User: What chemical problem does this site on the bacterial transcriptional regulator OmpR pose for a minibinder?

Advisor: It combines an exposed strand, whose backbone can accept and donate hydrogen bonds, with helices bearing both greasy and positively charged side chains. A partner has to cover nonpolar surface without stranding polar groups. All structures and binding effects discussed here are computed, not measured.

User: Here is the target: MIPLINGFDVLRQLRTKVGTPVVMLTARGEEVDRIVGLEIGADDYLPKPFNPRELVARIRAILRRTRQERDHLMTPPAMKKLHIGDVEMDMATRVVFRSGEKIDLTAVEFNLLEILLRRAGELVPREELIQTVLGRSPYPYDRSIDVHVSKLRKKLGHHVSGVERIKTVRSVGYLYTLTPIPETAFAPEDA

And here is the starting binder: NNFYGTWFIIYLTFYLGGVILQRFILLEDVNSEKDYEDMLYTIEYLRKFAEKEGLELTVEVKRVN

This is the structural model for those sequences.
């Protein structure tokens, strides 16, 4: 109990650094404590004892994104920018805009949003999001992705064009909603 | 006793071709000499991982109170 409370104080002091992934390595991690740590600013937990391969997997998942340029077959130019509704993502600069306004996301939030936008309109299972974004298998009662989705909703706005931006499909996963662009916005006046 | 309730901040910076690729922070509670030794082993494991990936890794370790 006491070591974990001190860790939360340290984490609060650390959160002056925007975007840097923080992983807590601790022997304690009840579900409530993990949720609180994630809300304060931790990106993931890795309970002790752990095999260092587990930490490497989390690091590699994030590093893979920034190394895509070395594999031209995996990063075609058309995939460097995403635009769904009011959200634009630039993969090269790792900047996100909503209706022209820059949105500051953590590295984990950015990677999570990318997957959701690339598969907009499709259900993405929670387990797949954990594995792809966090580089690990789910824990029992794993709320890590749920906390990151909650943060993403707060930053992007819960609704777009009157519908929920990111839908929760209970017990399964998440779906980024596709909103059609009104046809009148592109119709010529003479048509 | 020396390590009861001791937290370490481990700053990781990965470089590719002399340019920062990605930074990470590990926040670890250390409650025994074995925990401390395991922390050092993990850092060396990360150095070897970086080497295999063709990356340079710098590590800064800070003890917190």
């Amino acid at each position: 109990m006491i070591p974990l409370i001190n860790g939360f104080d340290v984490l609060r002091q650390l959160r002056t650094k925007v975007g840097t992934p923080v992983v807590m390595l601790t022997a304690r991690g009840e579900e409530v404590d993990r949720i609180v740590g994630l809300e304060i600013g931790a990106d993931d937990y890795l309970p002790k004892p752990f095999n260092p391969r587990e930490l490497v997997a989390r690091i590699r998942a994030i590093l893979r994104r920034t190394r895509q340029e070395r594999d031209h077959l995996m990063t075609p130019p058309a995939m460097k920018k995403l635009h769904i509704g009011d959200v634009e993502m630039d993969m090269a600069t790792r900047v996100v805009f909503r209706s022209g306004e820059k949105i500051d996301l953590t590295a984990v939030e950015f990677n999570l949003l990318e997957i959701l936008l690339r598969r907009a309109g499709e259900l993405v299972p929670r387990e797949e999001l954990i594995q792809t974004v966090l580089g690990r298998s789910p824990y029992p009662y794993d709320r890590s992705i749920d906390v990151h989705v909650s943060k993403l909703r707060k930053k992007l706005g819960h609704h777009v064009s009157g519908v929920e931006r990111i839908k929760t499909v209970r017990s399964v996963g998440y779906l980024y909603t596709l909103t059609p662009i009104p046809e009148t916005a592109f119709a010529p006046e003479d048509a | 006793n020396n390590f009861y309730g001791t937290w370490f901040i481990i700053y990781l910076t990965f470089y590719l071709g002399g340019v920062i690729l990605q930074r990470f922070i590990l926040l670890e509670d250390v409650n025994s000499e074995k925990d401390y030794e395991d922390m050092l082993y993990t850092i060396e494991y990360l150095r070897k991982f970086a080497e295999k990936e063709g990356l340079e890794l710098t590590v800064e370790v800070k003890r917190v109170n």

What happens when the binder's Asp38 goes to Phe?

Advisor: Asp38 to Phe is predicted to leave binding about unchanged. On the binder's helix, the aspartate has no lasting contact, while the ring reaches the target's Phe50 and Pro52. Meanwhile, binder Ile9 loses target Leu14. With no net gain, the starting design remains the running best.

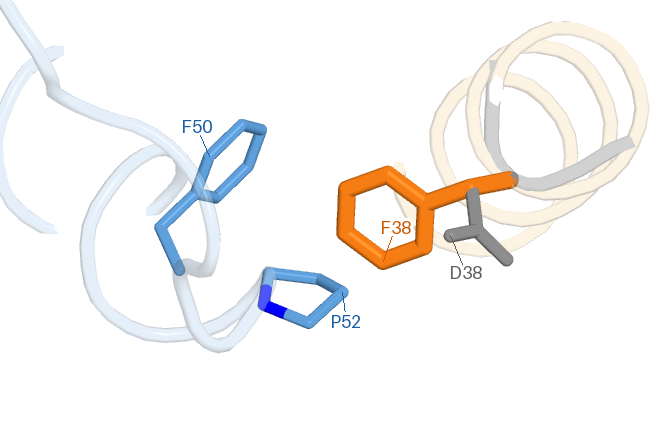
Asp38 to Phe beside target Phe50 and Pro52, with the old side chain gray, the new one orange and target residues blue. Each close-up shows one of several predicted models, with close polar atoms joined by dashes; the discussion ignores those that don't recur across predictions.

User: And Ile20 to Glu with Leu26 to Phe?

Advisor: This pair is predicted to boost binding and becomes the running best. Both lie on the binder's second strand, which pairs with the target's strand. Neither residue at 20 holds a contact. Phe26 keeps the leucine's contacts with target Leu25 and Leu55 and adds Val23 and Ile59. Fuller packing of this greasy patch is a plausible cause, though the step doesn't separate the two mutations.

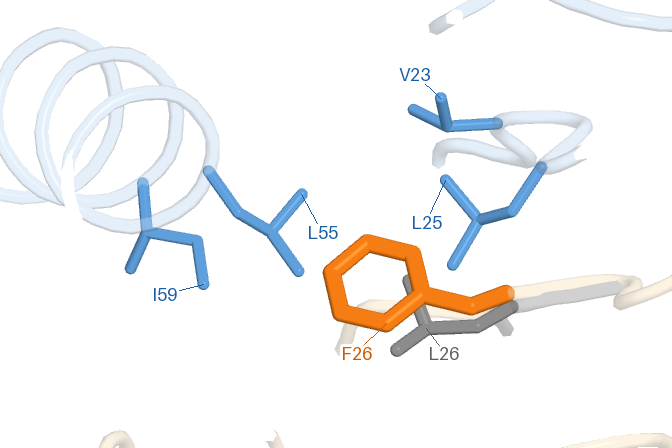
Leu26 to Phe among target Val23, Leu25, Leu55 and Ile59.

User: What about Phe14 to Leu plus Phe24 to Thr?

Advisor: The design scores below the running best, so neither is kept. On the first strand, Leu14 retains target Leu63 but loses Ile59. On the second, Phe24 lies against target Ile59, Ile62 and Leu63, whereas threonine only grazes Thr20, Pro21 and Val23. Removing both rings probably leaves that nonpolar helix face poorly covered.

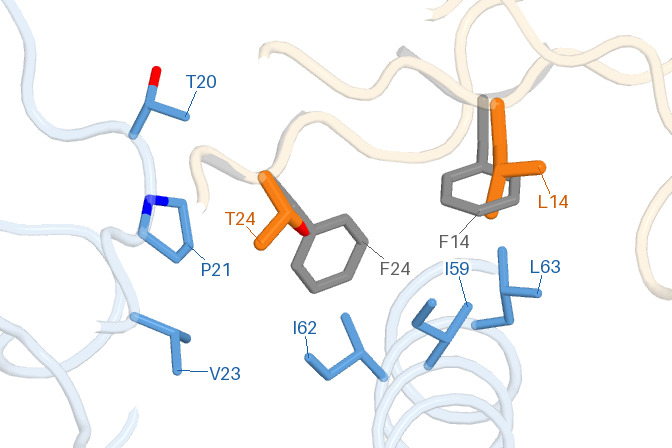
Phe24 to Thr and Phe14 to Leu near target Pro21, Ile59, Ile62 and Leu63.

User: Suppose Arg23 goes to Tyr and Phe24 to Ala.

Advisor: That version is predicted to bind far worse and is dropped. Arg23 hardly meets the target, while Tyr23 reaches its Pro21, Val23, Ile59 and Ile62. Ala24 gives up the ring's packing and makes backbone hydrogen bonds to Pro21 and Val23 as the binder shifts position. A ring next door seems unable to replace Phe24, although either mutation could drive the shift.

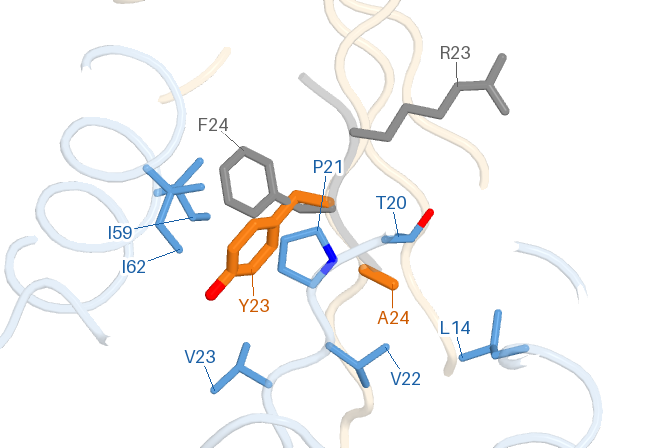
Phe24 to Ala and Arg23 to Tyr near target Pro21, Val23, Ile59 and Ile62.

User: How do Ile25 to Arg and Leu27 to Ile fare?

Advisor: Together they are predicted to diminish binding, and the running best stands. Both strand positions keep their backbone hydrogen bonds. Arg25 loses target Val22 and brings a charge near Leu14, while Ile27 trades target Gly7 and Met24 for Leu14 and Val22. Either the charge or the altered branching may fit this nonpolar surface poorly.

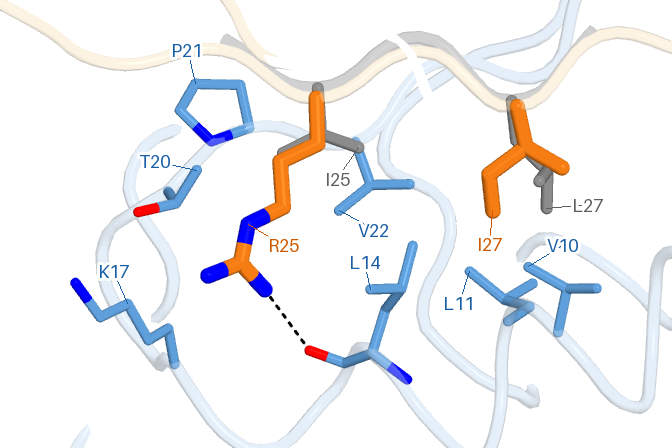
Leu27 to Ile and Ile25 to Arg near target Val10, Leu11, Leu14 and Val22.

User: What does Asp29 to Glu do?

Advisor: It scores above the running best and takes its place. At the end of the second strand, glutamate preserves the hydrogen bonds to target Leu25, Thr26 and Lys48 and also rests against Pro3. The extra methylene probably adds reach without disturbing the polar network.

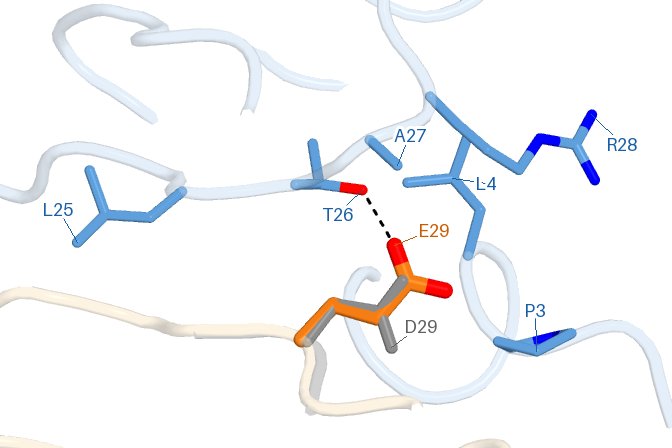
Asp29 to Glu near target Pro3, Leu25 and Thr26.

User: And Val64 to Ile?

Advisor: Predicted binding is worse, so valine stays. In the binder's tail, either residue touches target Val10. Binder Ile9 loses target Leu14, but that also happens with Phe38 at no net cost, so the contacts don't explain this result.

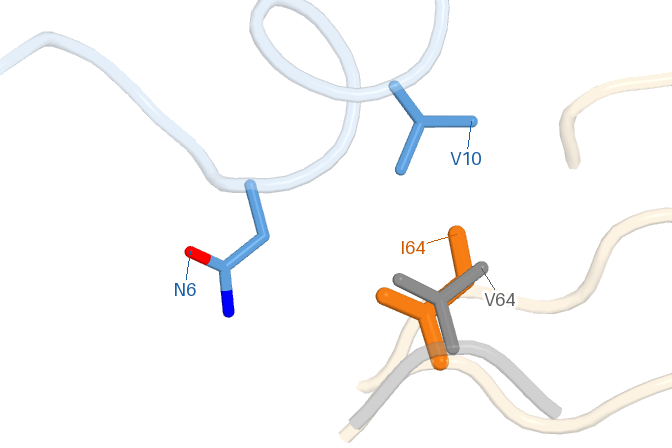
Val64 to Ile beside target Asn6 and Val10.

User: What if Phe26 returns to Leu while Glu28 goes to Trp?

Advisor: This step scores far below the running best and is discarded. Leu26 loses target Val23 and Ile59. Further along the strand, Trp28 lies against target Leu25, Lys48 and Phe50, but cannot form the glutamate's salt bridge to Lys48. The two losses may compound each other.

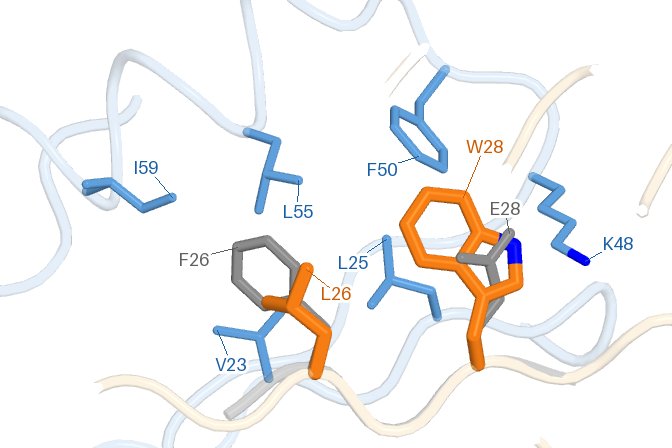
Phe26 to Leu and Glu28 to Trp near target Val23, Lys48, Phe50 and Ile59.

User: How about Val19 to Glu, also with Phe26 to Leu?

Advisor: The combination is predicted to bind worse and is set aside. Early in the second strand, Glu19 turns a packing contact with target Arg70 into a salt bridge. However, Leu26 again misses Val23 and Ile59, and binder Asp35 loses its bridge to Lys48. The new ion pair apparently cannot compensate.

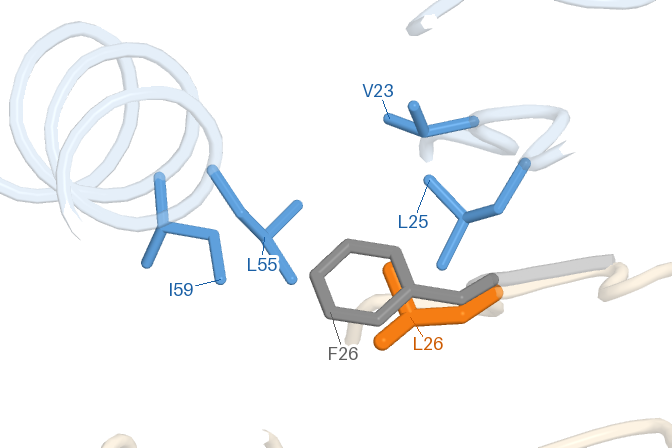
Phe26 to Leu among target Val23, Leu25, Leu55 and Ile59.

User: What comes of Phe49 to Tyr?

Advisor: The added hydroxyl is predicted to diminish binding, so Phe49 remains. From the binder's helix, phenylalanine touches target Val56, Arg60 and Leu63, but tyrosine keeps only Val56. Binder Glu53 and Asp35 also lose their salt bridges to Arg60 and Lys48. The polar tip may keep the ring from settling in.

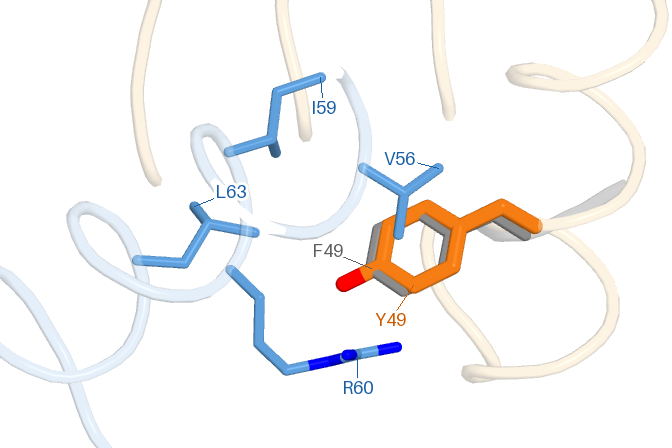
Phe49 to Tyr near target Val56, Ile59, Arg60 and Leu63.

User: And Glu28 to Ala on its own?

Advisor: It falls below the running best, which keeps its glutamate. Alanine still touches target Leu25, but the salt bridge to Lys48 disappears, and binder Phe49 loses Arg60. As tryptophan also lacks that bridge, the charge looks useful here.

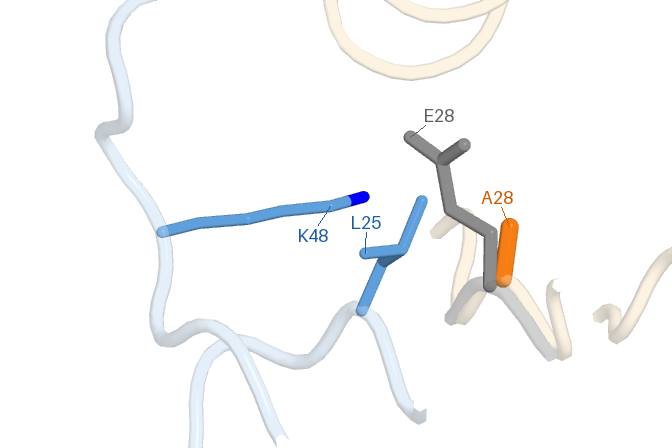
Glu28 to Ala beside target Leu25 and Lys48.

User: What about Tyr45 to Trp?

Advisor: The two score about level, and tyrosine stays. On the binder's helix, tryptophan keeps target Pro52 and Arg53 but loses Val56. This spot seems to accept either ring without rewarding extra bulk.

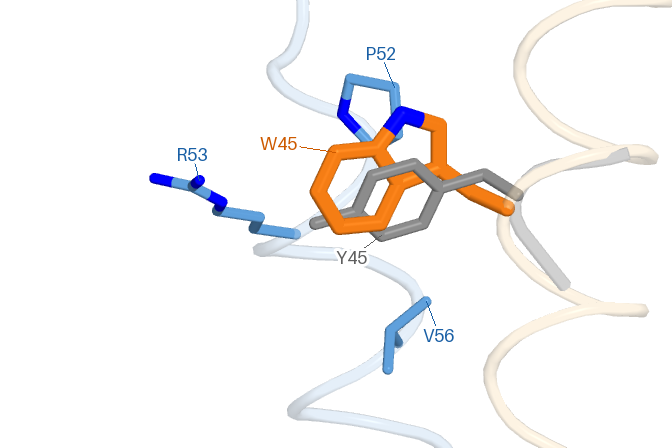
Tyr45 to Trp near target Pro52, Arg53 and Val56.

User: How does Trp7 to Leu do?

Advisor: Leucine is predicted to bind worse and isn't adopted. From the first strand, Trp7 covers target Pro3, Leu4, Asn6, Gly7 and Met24 and hydrogen-bonds to the Pro3 backbone. Leucine touches only Val10. It lacks both the broad face and the ring NH, which likely explains the drop.

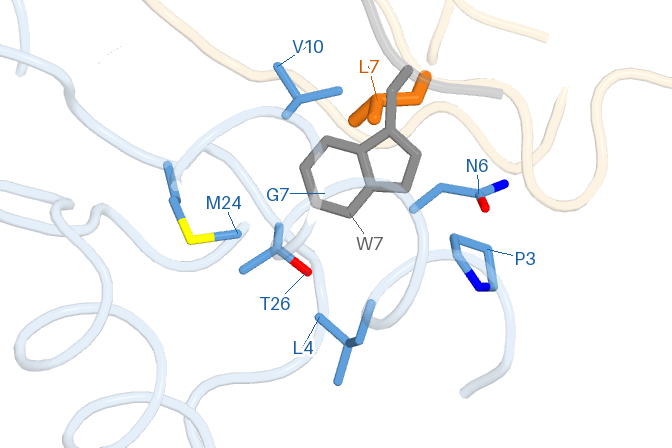
Trp7 to Leu near target Pro3, Leu4, Gly7, Val10 and Met24.

User: And Leu16 to Glu together with Phe26 to Leu?

Advisor: These are predicted to diminish binding, leaving the running best unchanged. On the first strand, Leu16 just brushes target Arg67, whereas glutamate forms a salt bridge with it. Yet Leu26 gives up Val23 and Ile59, and Asp35 loses Lys48. Again an ion pair, probably weakened by surrounding water, seems not to offset the losses.

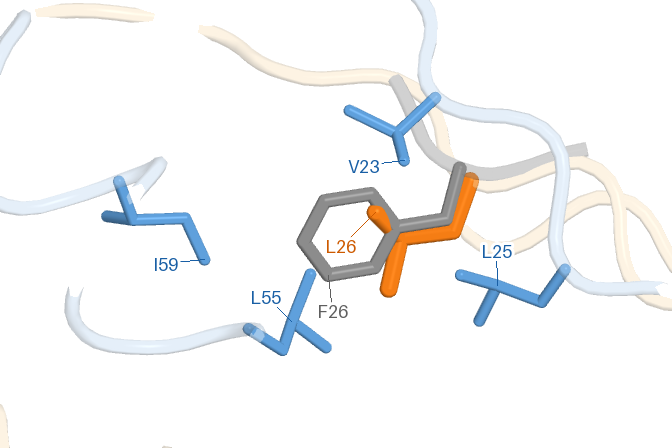
Phe26 to Leu beside target Val23, Leu25, Leu55 and Ile59.

User: What happens with Trp7 to Ser and Leu27 to Tyr?

Advisor: The pair scores below the running best and isn't carried forward. Ser7 holds none of the tryptophan's contacts. Tyr27 keeps its backbone bonds but exchanges target Val10 for Gly7, and binder Glu29 loses Thr26. Losing Trp7 may be reason enough, given the leucine result, so the tyrosine's own effect is unclear.

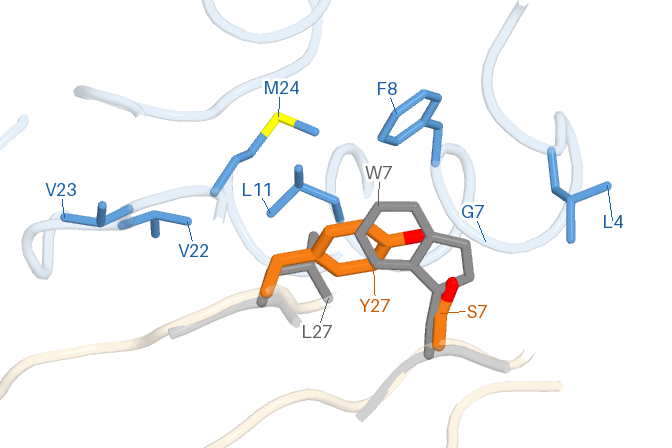
Leu27 to Tyr and Trp7 to Ser near target Leu4, Gly7, Leu11 and Met24.

User: Which design is best overall?

Advisor: The one carrying Ile20 to Glu, Leu26 to Phe and Asp29 to Glu. It is predicted to bind far better than the start, with a confidently modelled interface.

Its sequence is: NNFYGTWFIIYLTFYLGGVELQRFIFLEEVNSEKDYEDMLYTIEYLRKFAEKEGLELTVEVKRVN

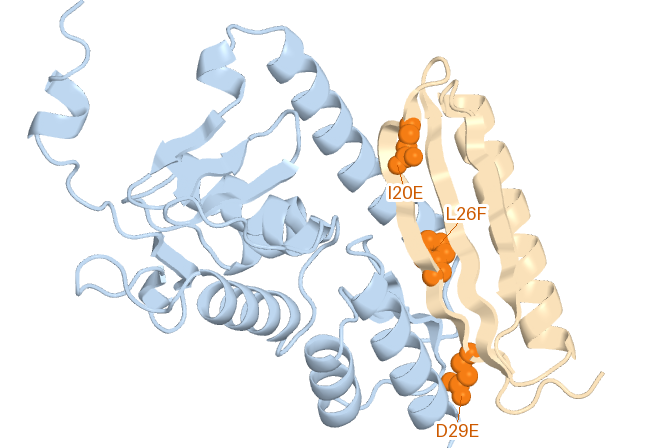
The final complex, with the target pale blue, the binder pale orange and side chains that differ from the start as orange spheres.

User: So what does this target want from a binder?

Advisor: The predictions favor a strand that pairs with the target's backbone from Pro21 to Leu25, with nonpolar side chains on both faces. On one, binder Phe24 and Phe26, joined by Phe14 and Phe49, cover the target helix from Leu55 to Leu63. On the other, Ile25 and Leu27 meet target Val10, Leu11 and Leu14, while Trp7 spreads over Pro3 and its neighbors. At the strand's end, they favor Glu28 for target Lys48 and Glu29 for Thr26 and Pro3.

They disfavor shrinking those aromatic residues, adding a hydroxyl at 49, enlarging Val64, removing the charge at 28, or giving up Phe26 for a peripheral salt bridge. Extra bulk at 38 or 45 brings no predicted gain. The preferences at 14 and 24 through 27 are less certain, because those positions change only in paired mutations.